A nanobody against bacterial thioredoxin

The target was bacterial thioredoxin: MASEHVVNVTAETFAQEVLQSDVPIIVDFWAEWCGPCKAIAPFYEQLAANYGGKVKVAKVNVDHAQNIAAKYGIQAIPTFIAFKGGQPVNQLRGASKGELEKLFANAAA

The starting nanobody, numbered sequentially along its chain, was: QVQLVESGGALVQPGGSLRLSCAASGFTVRDKTMRWYRQAPGKEREWVAGMPSRSNITSYEDSVKGRFTISRDDARNTVYLQMNSLKPEDTAVYYCNVKIESDYWGQGTQVTVSS

This is the structural model for those sequences.
């Protein structure tokens, strides 16, 4: 579920929202049918709110952005990628809350 | 005329392996998100694994991750579920699923894991 702190990014908006971002941005690659994706979503929203102003936060539905998922080699969901300056700088495969928190903290540093 | 037919279910001992097949007709498997569900006696149907259209992306329910593998064969229009290290709690009827205008299900195939 998108909130004021998490942006839904499509294949059409990915370059503008993610690659051209002036601040670090974390992208959640997910799908509606993915149980672990849905289970971690509330925690992702909480982290997005806590890091507002330091880190931008987005999600990309792989059912609707297959070319983006392919470009970044997504093999499993959920997968989270941190981008800085249009480049992926860190990645988390899977739905570990502790590792996701570390991903946010590192991006904000 | 969308049709899904599961096969490959059997009685196996704990630690054993099975490969389930889901033969599809009326649509092209590569072009749709394909999913496996299971239903144990007295329980609700639960999602097991999924694979979106035109990709090799996969996702699994936590209790089967690392043991089960979803895959597809585009030439045969078939989806598979390779199940390794089977446990008694994997006992269930397994269903293949596709959502087009609505959800379509196969008849299911019974997997029983018992010593």
């Amino acid at each position: 579920m998108a909130s004021e702190h998490v942006v839904n990014v499509t294949a059409e908006t990915f370059a503008q929202e993610v690659l051209q971002s002036d601040v670090p941005i974390i992208v959640d690659f997910w799908a509606e049918w993915c149980g672990p994706c849905k289970a971690i979503a509330p925690f992702y929203e909480q982290l997005a709110a806590n890091y507002g102003g330091k880190v931008k936060v987005a999600k990309v539905n792989v059912d609707h952005a297959q070319n983006i998922a392919a470009k970044y080699g997504i093999q499993a969901i959920p997968t989270f990628i941190a981008f800085k300056g249009g480049q992926p700088v860190n990645q988390l495969r899977g739905a570990s809350k502790g590792e996701l928190e570390k991903l946010f903290a590192n991006a904000a540093a | 005329q969308v049709q899904l037919v599961e096969s490959g279910g059997a009685l196996v001992q704990p630690g054993g392996s099975l490969r389930l097949s889901c033969a599809a007709s009326g649509f092209t498997v590569r072009d749709k998100t394909m999913r496996w569900y299971r239903q144990a006696p007295g329980k609700e149907r639960e999602w097991v694994a999924g694979m979106p259209s035109r990709s090799n992306i996969t996702s699994y329910e936590d209790s089967v991750k690392g043991r089960f593998t979803i895959s597809r064969d585009d030439a045969r229009n078939t989806v598979y579920l390779q199940m390794n290290s089977l446990k008694p709690e994997d006992t269930a009827v397994y269903y293949c699923n596709v959502k087009i205008e609505s959800d379509y299900w196969g008849q299911g195939t019974q997997v029983t894991v018992s010593s």

All structures and binding outcomes were predicted from models of the complex rather than measured.

The first design carried Thr58Val in the binder's CDR2, where the threonine's backbone was hydrogen-bonded to the backbones of target Gln75 and Ile77. The predicted effect on affinity was strongly detrimental. No reliable bound arrangement emerged. Valine retains the same backbone groups, so those bonds alone did not explain the loss.

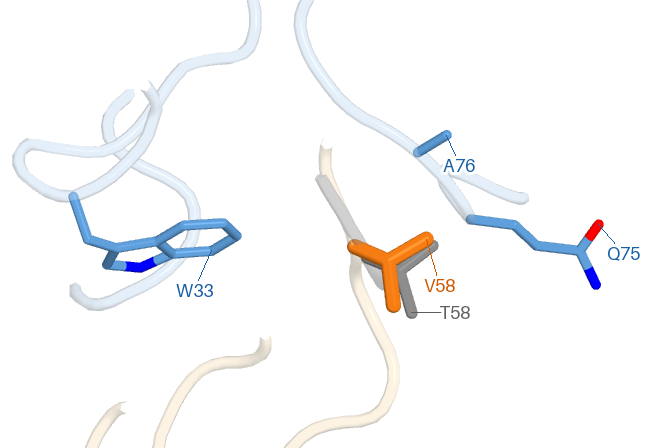
Thr58Val is shown with the old side chain in gray, the new in orange, and target Trp33, Gln75 and Ala76 in blue. Here and below, any dashes link polar atoms that lie close in one sampled model; the description keeps to bonds found in a majority of the models.

The second design combined Thr58Val with Arg30Tyr in CDR1 and Asn56Arg in CDR2. Binder Arg30 had no persistent target contact, and Asn56 only grazed target Gln75. Together the mutations strongly disfavored predicted binding. The model gave no dependable placement, and the effects of the added mutations could not be separated.

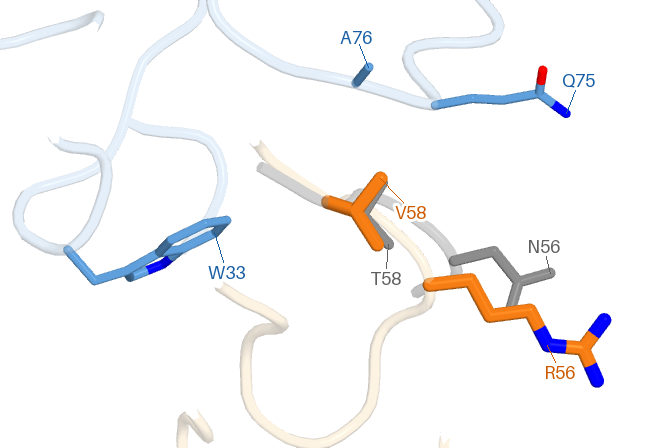
Thr58Val and Asn56Arg are shown with target Trp33, Gln75 and Ala76.

Gly50Tyr, Pro52Gly and Ser59Asp came together in CDR2. Binder Gly50 brushed target Trp33 and Pro52 rested against it, while Ser59 contacted target Trp33, Cys34 and Ile77 and hydrogen-bonded to the Ile77 backbone. Judged against the running best, still the starting design, the set conferred greatly diminished predicted binding. The binder's position became uncertain. Added bulk at 50 or a partly buried charge at 59 may have contributed.

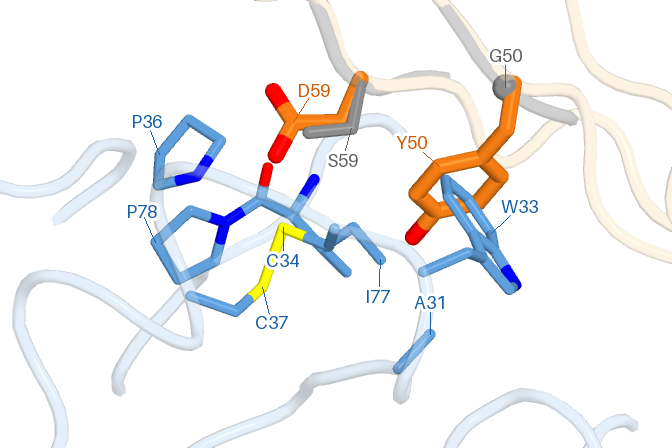
Ser59Asp and Gly50Tyr are laid onto the earlier design's pose, with target Ala31, Trp33, Cys34, Pro36, Cys37, Ile77 and Pro78.

Pro52Gly alone removed the binder ring that lay against target Trp33. The expected effect on affinity was strongly beneficial, and this design became the running best. Gly52 scarcely reached Trp33. Binder Trp47 also lost contact with that tryptophan, and hydrogen bonds from binder Thr33 to target Asp63 and from binder Ser53 to target Gln66 disappeared. Lost contacts did not explain a gain, but glycine's small size and flexible backbone may have let CDR2 settle with less strain.

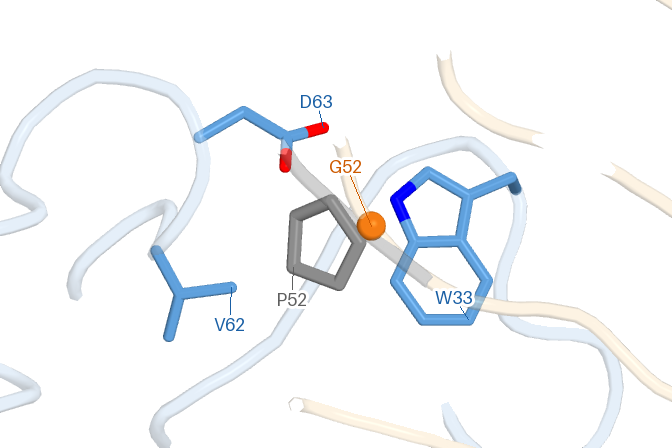
Pro52Gly is shown with target Trp33, Val62 and Asp63.

Ser59Lys replaced the binder serine that nestled among target Trp33, Cys34 and Ile77 and bonded to the Ile77 backbone. The mutation strongly disfavored modelled binding. No credible complex formed, probably because a long, charged side chain could not occupy a niche suited to a small hydroxyl.

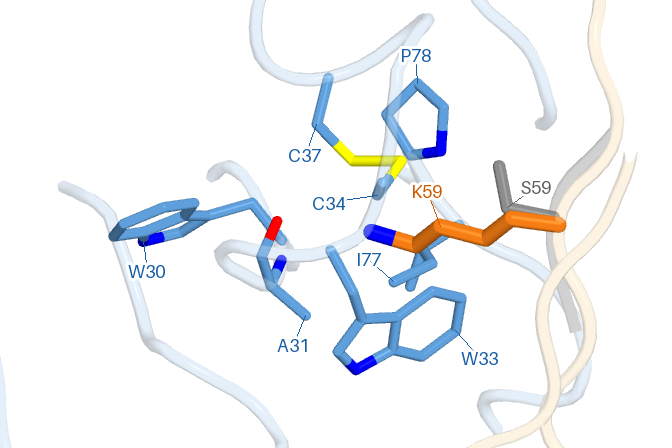
Ser59Lys is laid onto the earlier design's pose, with target Trp30, Ala31, Trp33, Cys34, Cys37, Ile77 and Pro78.

Arg54Asn shortened and neutralized a CDR2 residue that only skimmed target Gln66. Judged against the running best, it conferred essentially no change in predicted binding and was not kept. Asparagine made the same marginal contact, suggesting that arginine's length and charge contributed little there.

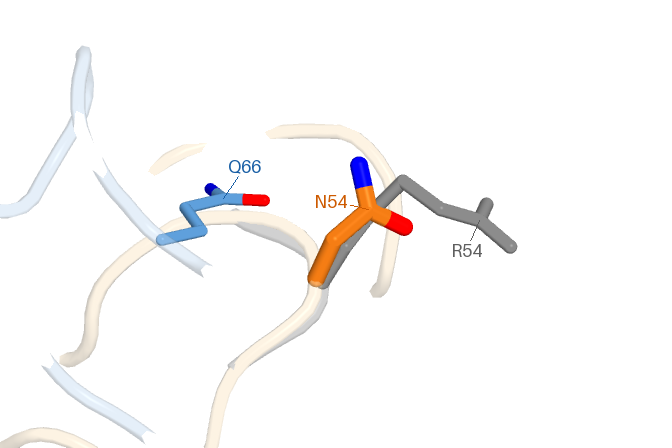
Arg54Asn is shown with target Gln66.

Ile57Leu moved the branch point of a CDR2 side chain seated against target Val62, Ile74, Ala76 and Ile77. The computed effect on affinity was strongly detrimental. Leucine kept Val62 and Ile74 and reached Gln75, but lost Ala76 and Ile77. Since the two residues are isomers, this hydrophobic patch appeared to discriminate by shape.

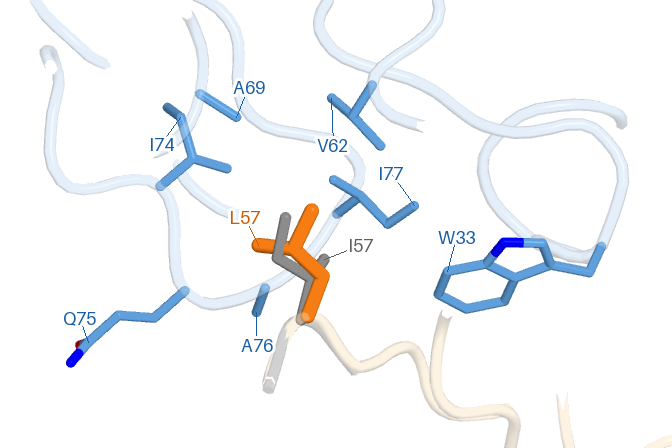
Ile57Leu is shown with target Trp33, Val62, Ala69, Ile74, Gln75, Ala76 and Ile77.

Gly52Phe placed an aromatic ring where the binder's glycine had hardly touched target Trp33. It strongly disfavored predicted binding. The binder had no well-defined placement, consistent with the ring crowding the interface or the loop needing glycine's flexibility.

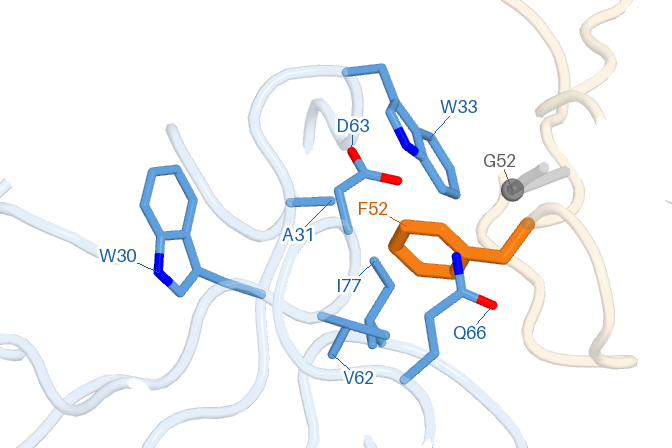
Gly52Phe is shown with target Trp30, Ala31, Trp33, Val62, Asp63, Gln66 and Ile77.

The next design joined Arg35Tyr, Gly50Trp and Ile57Leu. Binder Arg35 leaned on target Trp33, Gly50 lightly touched it, and Ile57 covered the hydrophobic patch. Against the running best, the combination conferred much weaker predicted binding. No trustworthy arrangement was found. Ile57Leu had been costly by itself, so the loss could not be assigned to either new aromatic residue.

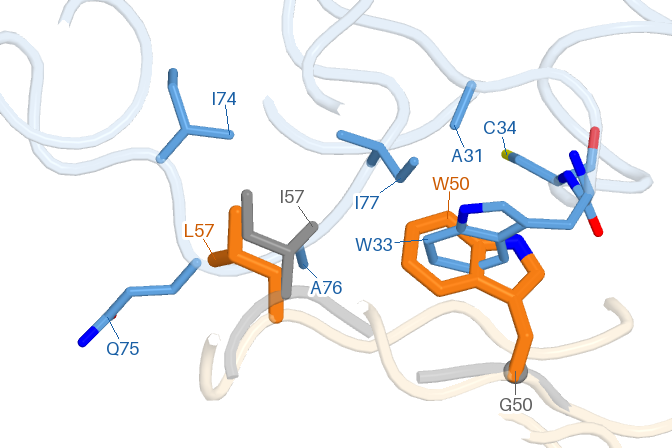
Ile57Leu and Gly50Trp are laid onto the earlier design's pose, with target Ala31, Trp33, Cys34, Ile74, Gln75, Ala76 and Ile77.

Arg35Tyr alone exchanged the CDR1 arginine lying against target Trp33. The predicted effect on affinity was strongly detrimental. Tyrosine still met Trp33, but binder Ile57 lost target Ile74 and Ala76. The rigid ring may have shifted the binder enough to loosen its grip on the hydrophobic patch.

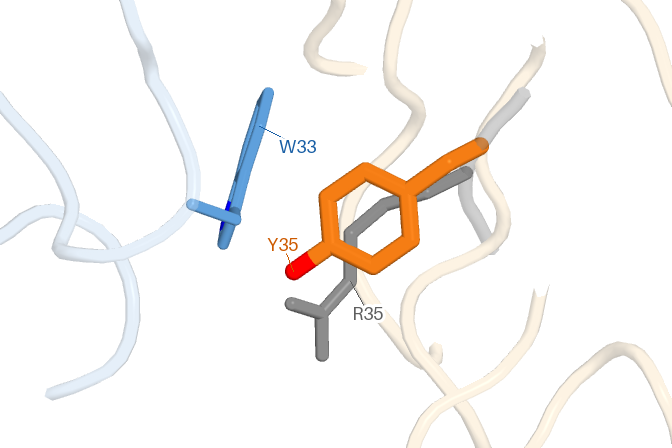
Arg35Tyr is shown with target Trp33.

Ser53Ala, Ser55Thr and Thr58Val were then combined in CDR2. Binder Ser53 made a backbone hydrogen bond to target Gln66, Ser55 had no lasting contact, and Thr58 paired with the backbones of target Gln75 and Ile77. The mutations favored predicted binding, and all three joined Gly52 in the running best. Ala53 only grazed Gln66, while Thr55 now lay against it. Val58 kept the backbone pairing and added contact with target Ala76. The extra packing plausibly helped, but no single mutation could be credited. Thr58Val had been harmful in the starting design, so its effect may have depended on its neighbors.

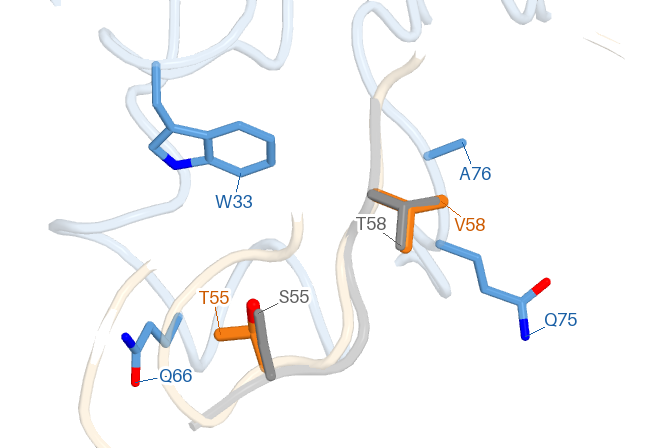
Thr58Val and Ser55Thr are shown with target Trp33, Gln66, Gln75 and Ala76.

Gly52Tyr introduced a phenol at the binder position that still just brushed target Trp33. Judged against the new running best, it conferred greatly diminished modelled binding. Both Tyr52 and binder Ile57 now pressed against Trp33. These added contacts presumably failed to repay the cost of accommodating a ring in place of glycine.

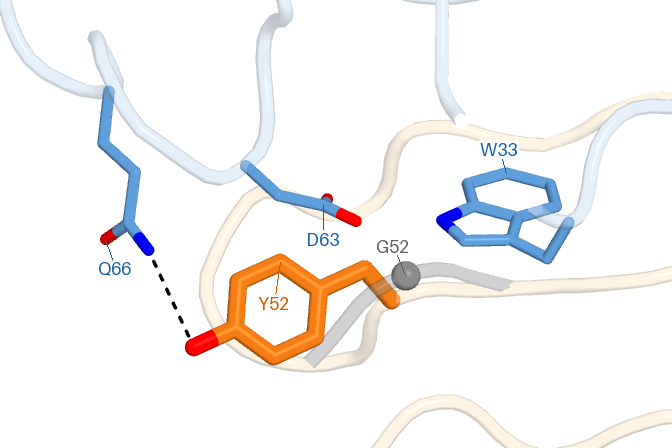
Gly52Tyr is shown with target Trp33, Asp63 and Gln66.

Gly52Leu put an aliphatic side chain at the same position beside target Trp33. The expected effect on affinity was detrimental. Leucine contacted target Trp33, Val62 and Asp63, binder Arg35 and Trp47 gained contact with Trp33, and Trp47 also reached target Cys34. However, binder Ile57 lost target Val62 and binder Val58 lost target Ala76. Filling this space seemed to displace more valuable packing.

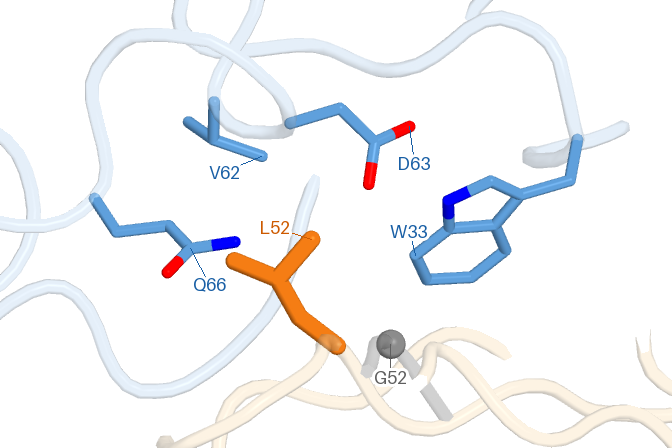
Gly52Leu is shown with target Trp33, Val62, Asp63 and Gln66.

Ala53Asp added a negative charge where the binder's alanine made glancing contact with target Gln66. It had a roughly neutral influence on predicted binding and was not kept. Aspartate made a backbone hydrogen bond to Gln66 but lay near the like charge of target Asp63, so attraction and repulsion may have cancelled.

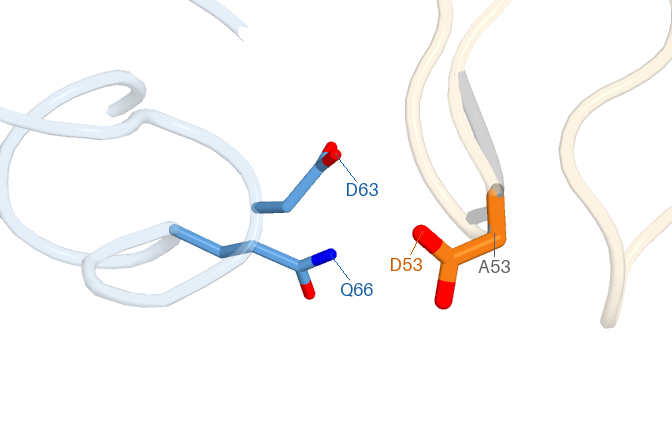
Ala53Asp is shown with target Asp63 and Gln66.

Gly52Trp installed an indole ring where the binder's glycine lay at the edge of contact with target Trp33. Judged against the running best, it conferred much weaker predicted binding. The model could not place the binder with any certainty. As with the other replacements for this glycine, the likely cause was crowding or a loss of backbone freedom in CDR2.

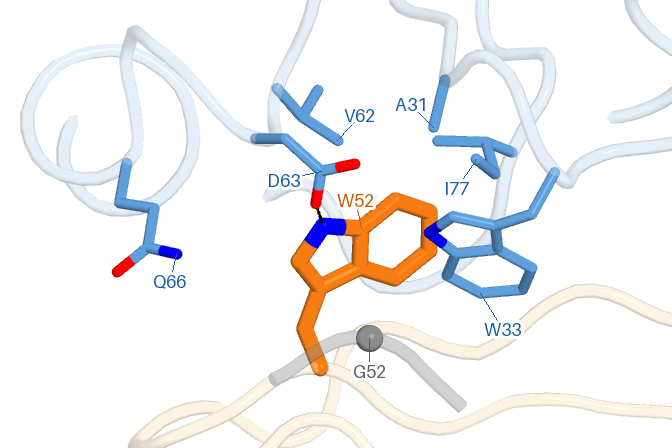
Gly52Trp is shown with target Ala31, Trp33, Val62, Asp63, Gln66 and Ile77.

Thr33His, Ile57Phe and Val58Ile enlarged three binder residues. Thr33 in CDR1 rested on target Trp33, Ile57 occupied the hydrophobic patch, and Val58 paired with the target backbone while touching Ala76. The set's predicted effect on affinity was detrimental. His33 kept contact with Trp33 and added a hydrogen bond to it, while Ile58 retained valine's interactions and also packed against target Gln75. Phe57 met target Trp33, Val62, Ala69, Ile74 and Gln75 but lost Ala76 and Ile77. Elsewhere, binder Arg35 gained Trp33, binder Trp47 gained target Cys34, and binder Ser59 lost Trp33. The losses at 57 echoed Ile57Leu and offered a possible explanation, though no mutation was isolated.

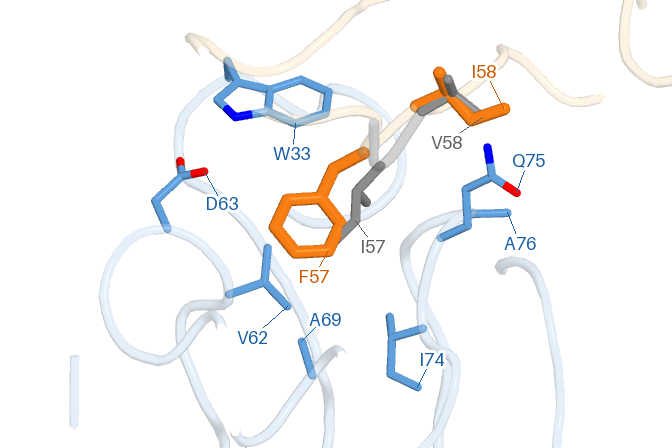
Ile57Phe and Val58Ile are shown with target Trp33, Val62, Asp63, Ala69, Ile74, Gln75 and Ala76.

The best design overall carried Pro52Gly, Ser53Ala, Ser55Thr and Thr58Val, had a confidently modelled interface, and was predicted to bind far better than the start. Its sequence was: QVQLVESGGALVQPGGSLRLSCAASGFTVRDKTMRWYRQAPGKEREWVAGMGARTNIVSYEDSVKGRFTISRDDARNTVYLQMNSLKPEDTAVYYCNVKIESDYWGQGTQVTVSS

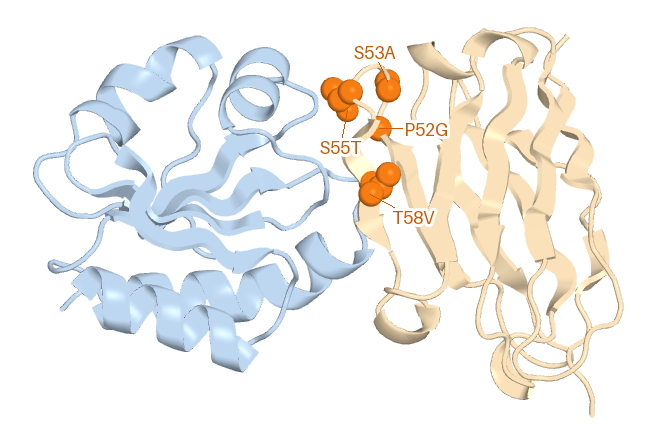
The whole final complex is shown with the target in pale blue, the binder in pale orange, and side chains that differ from the start as orange spheres.

Against this thioredoxin, the predictions favored an interface carried chiefly by binder residues 57 to 59. Position 57 was best served by isoleucine, whose branching fitted target Val62, Ile74, Ala76 and Ile77. Position 58 supplied backbone pairing with target Gln75 and Ile77, with valine favored only in a design that also held Gly52, Ala53 and Thr55. Position 59 suited a small hydroxyl side chain able to bond to the Ile77 backbone. Around this core, binder Thr33 met target Trp33, framework Trp47 covered target Gly35 and Pro36, and binder Thr55 met target Gln66, while positions 53 and 54 tolerated the changes tried.

The predictions also favored glycine at binder position 52 over proline, leucine and every aromatic residue tried. They argued against lysine at 59, tyrosine at 35 and leucine at 57, and gave no support to bulky residues at 50, although those appeared only in combinations. Above all, they disfavored changes that loosened Ile57 from its hydrophobic patch, even when new contacts formed elsewhere.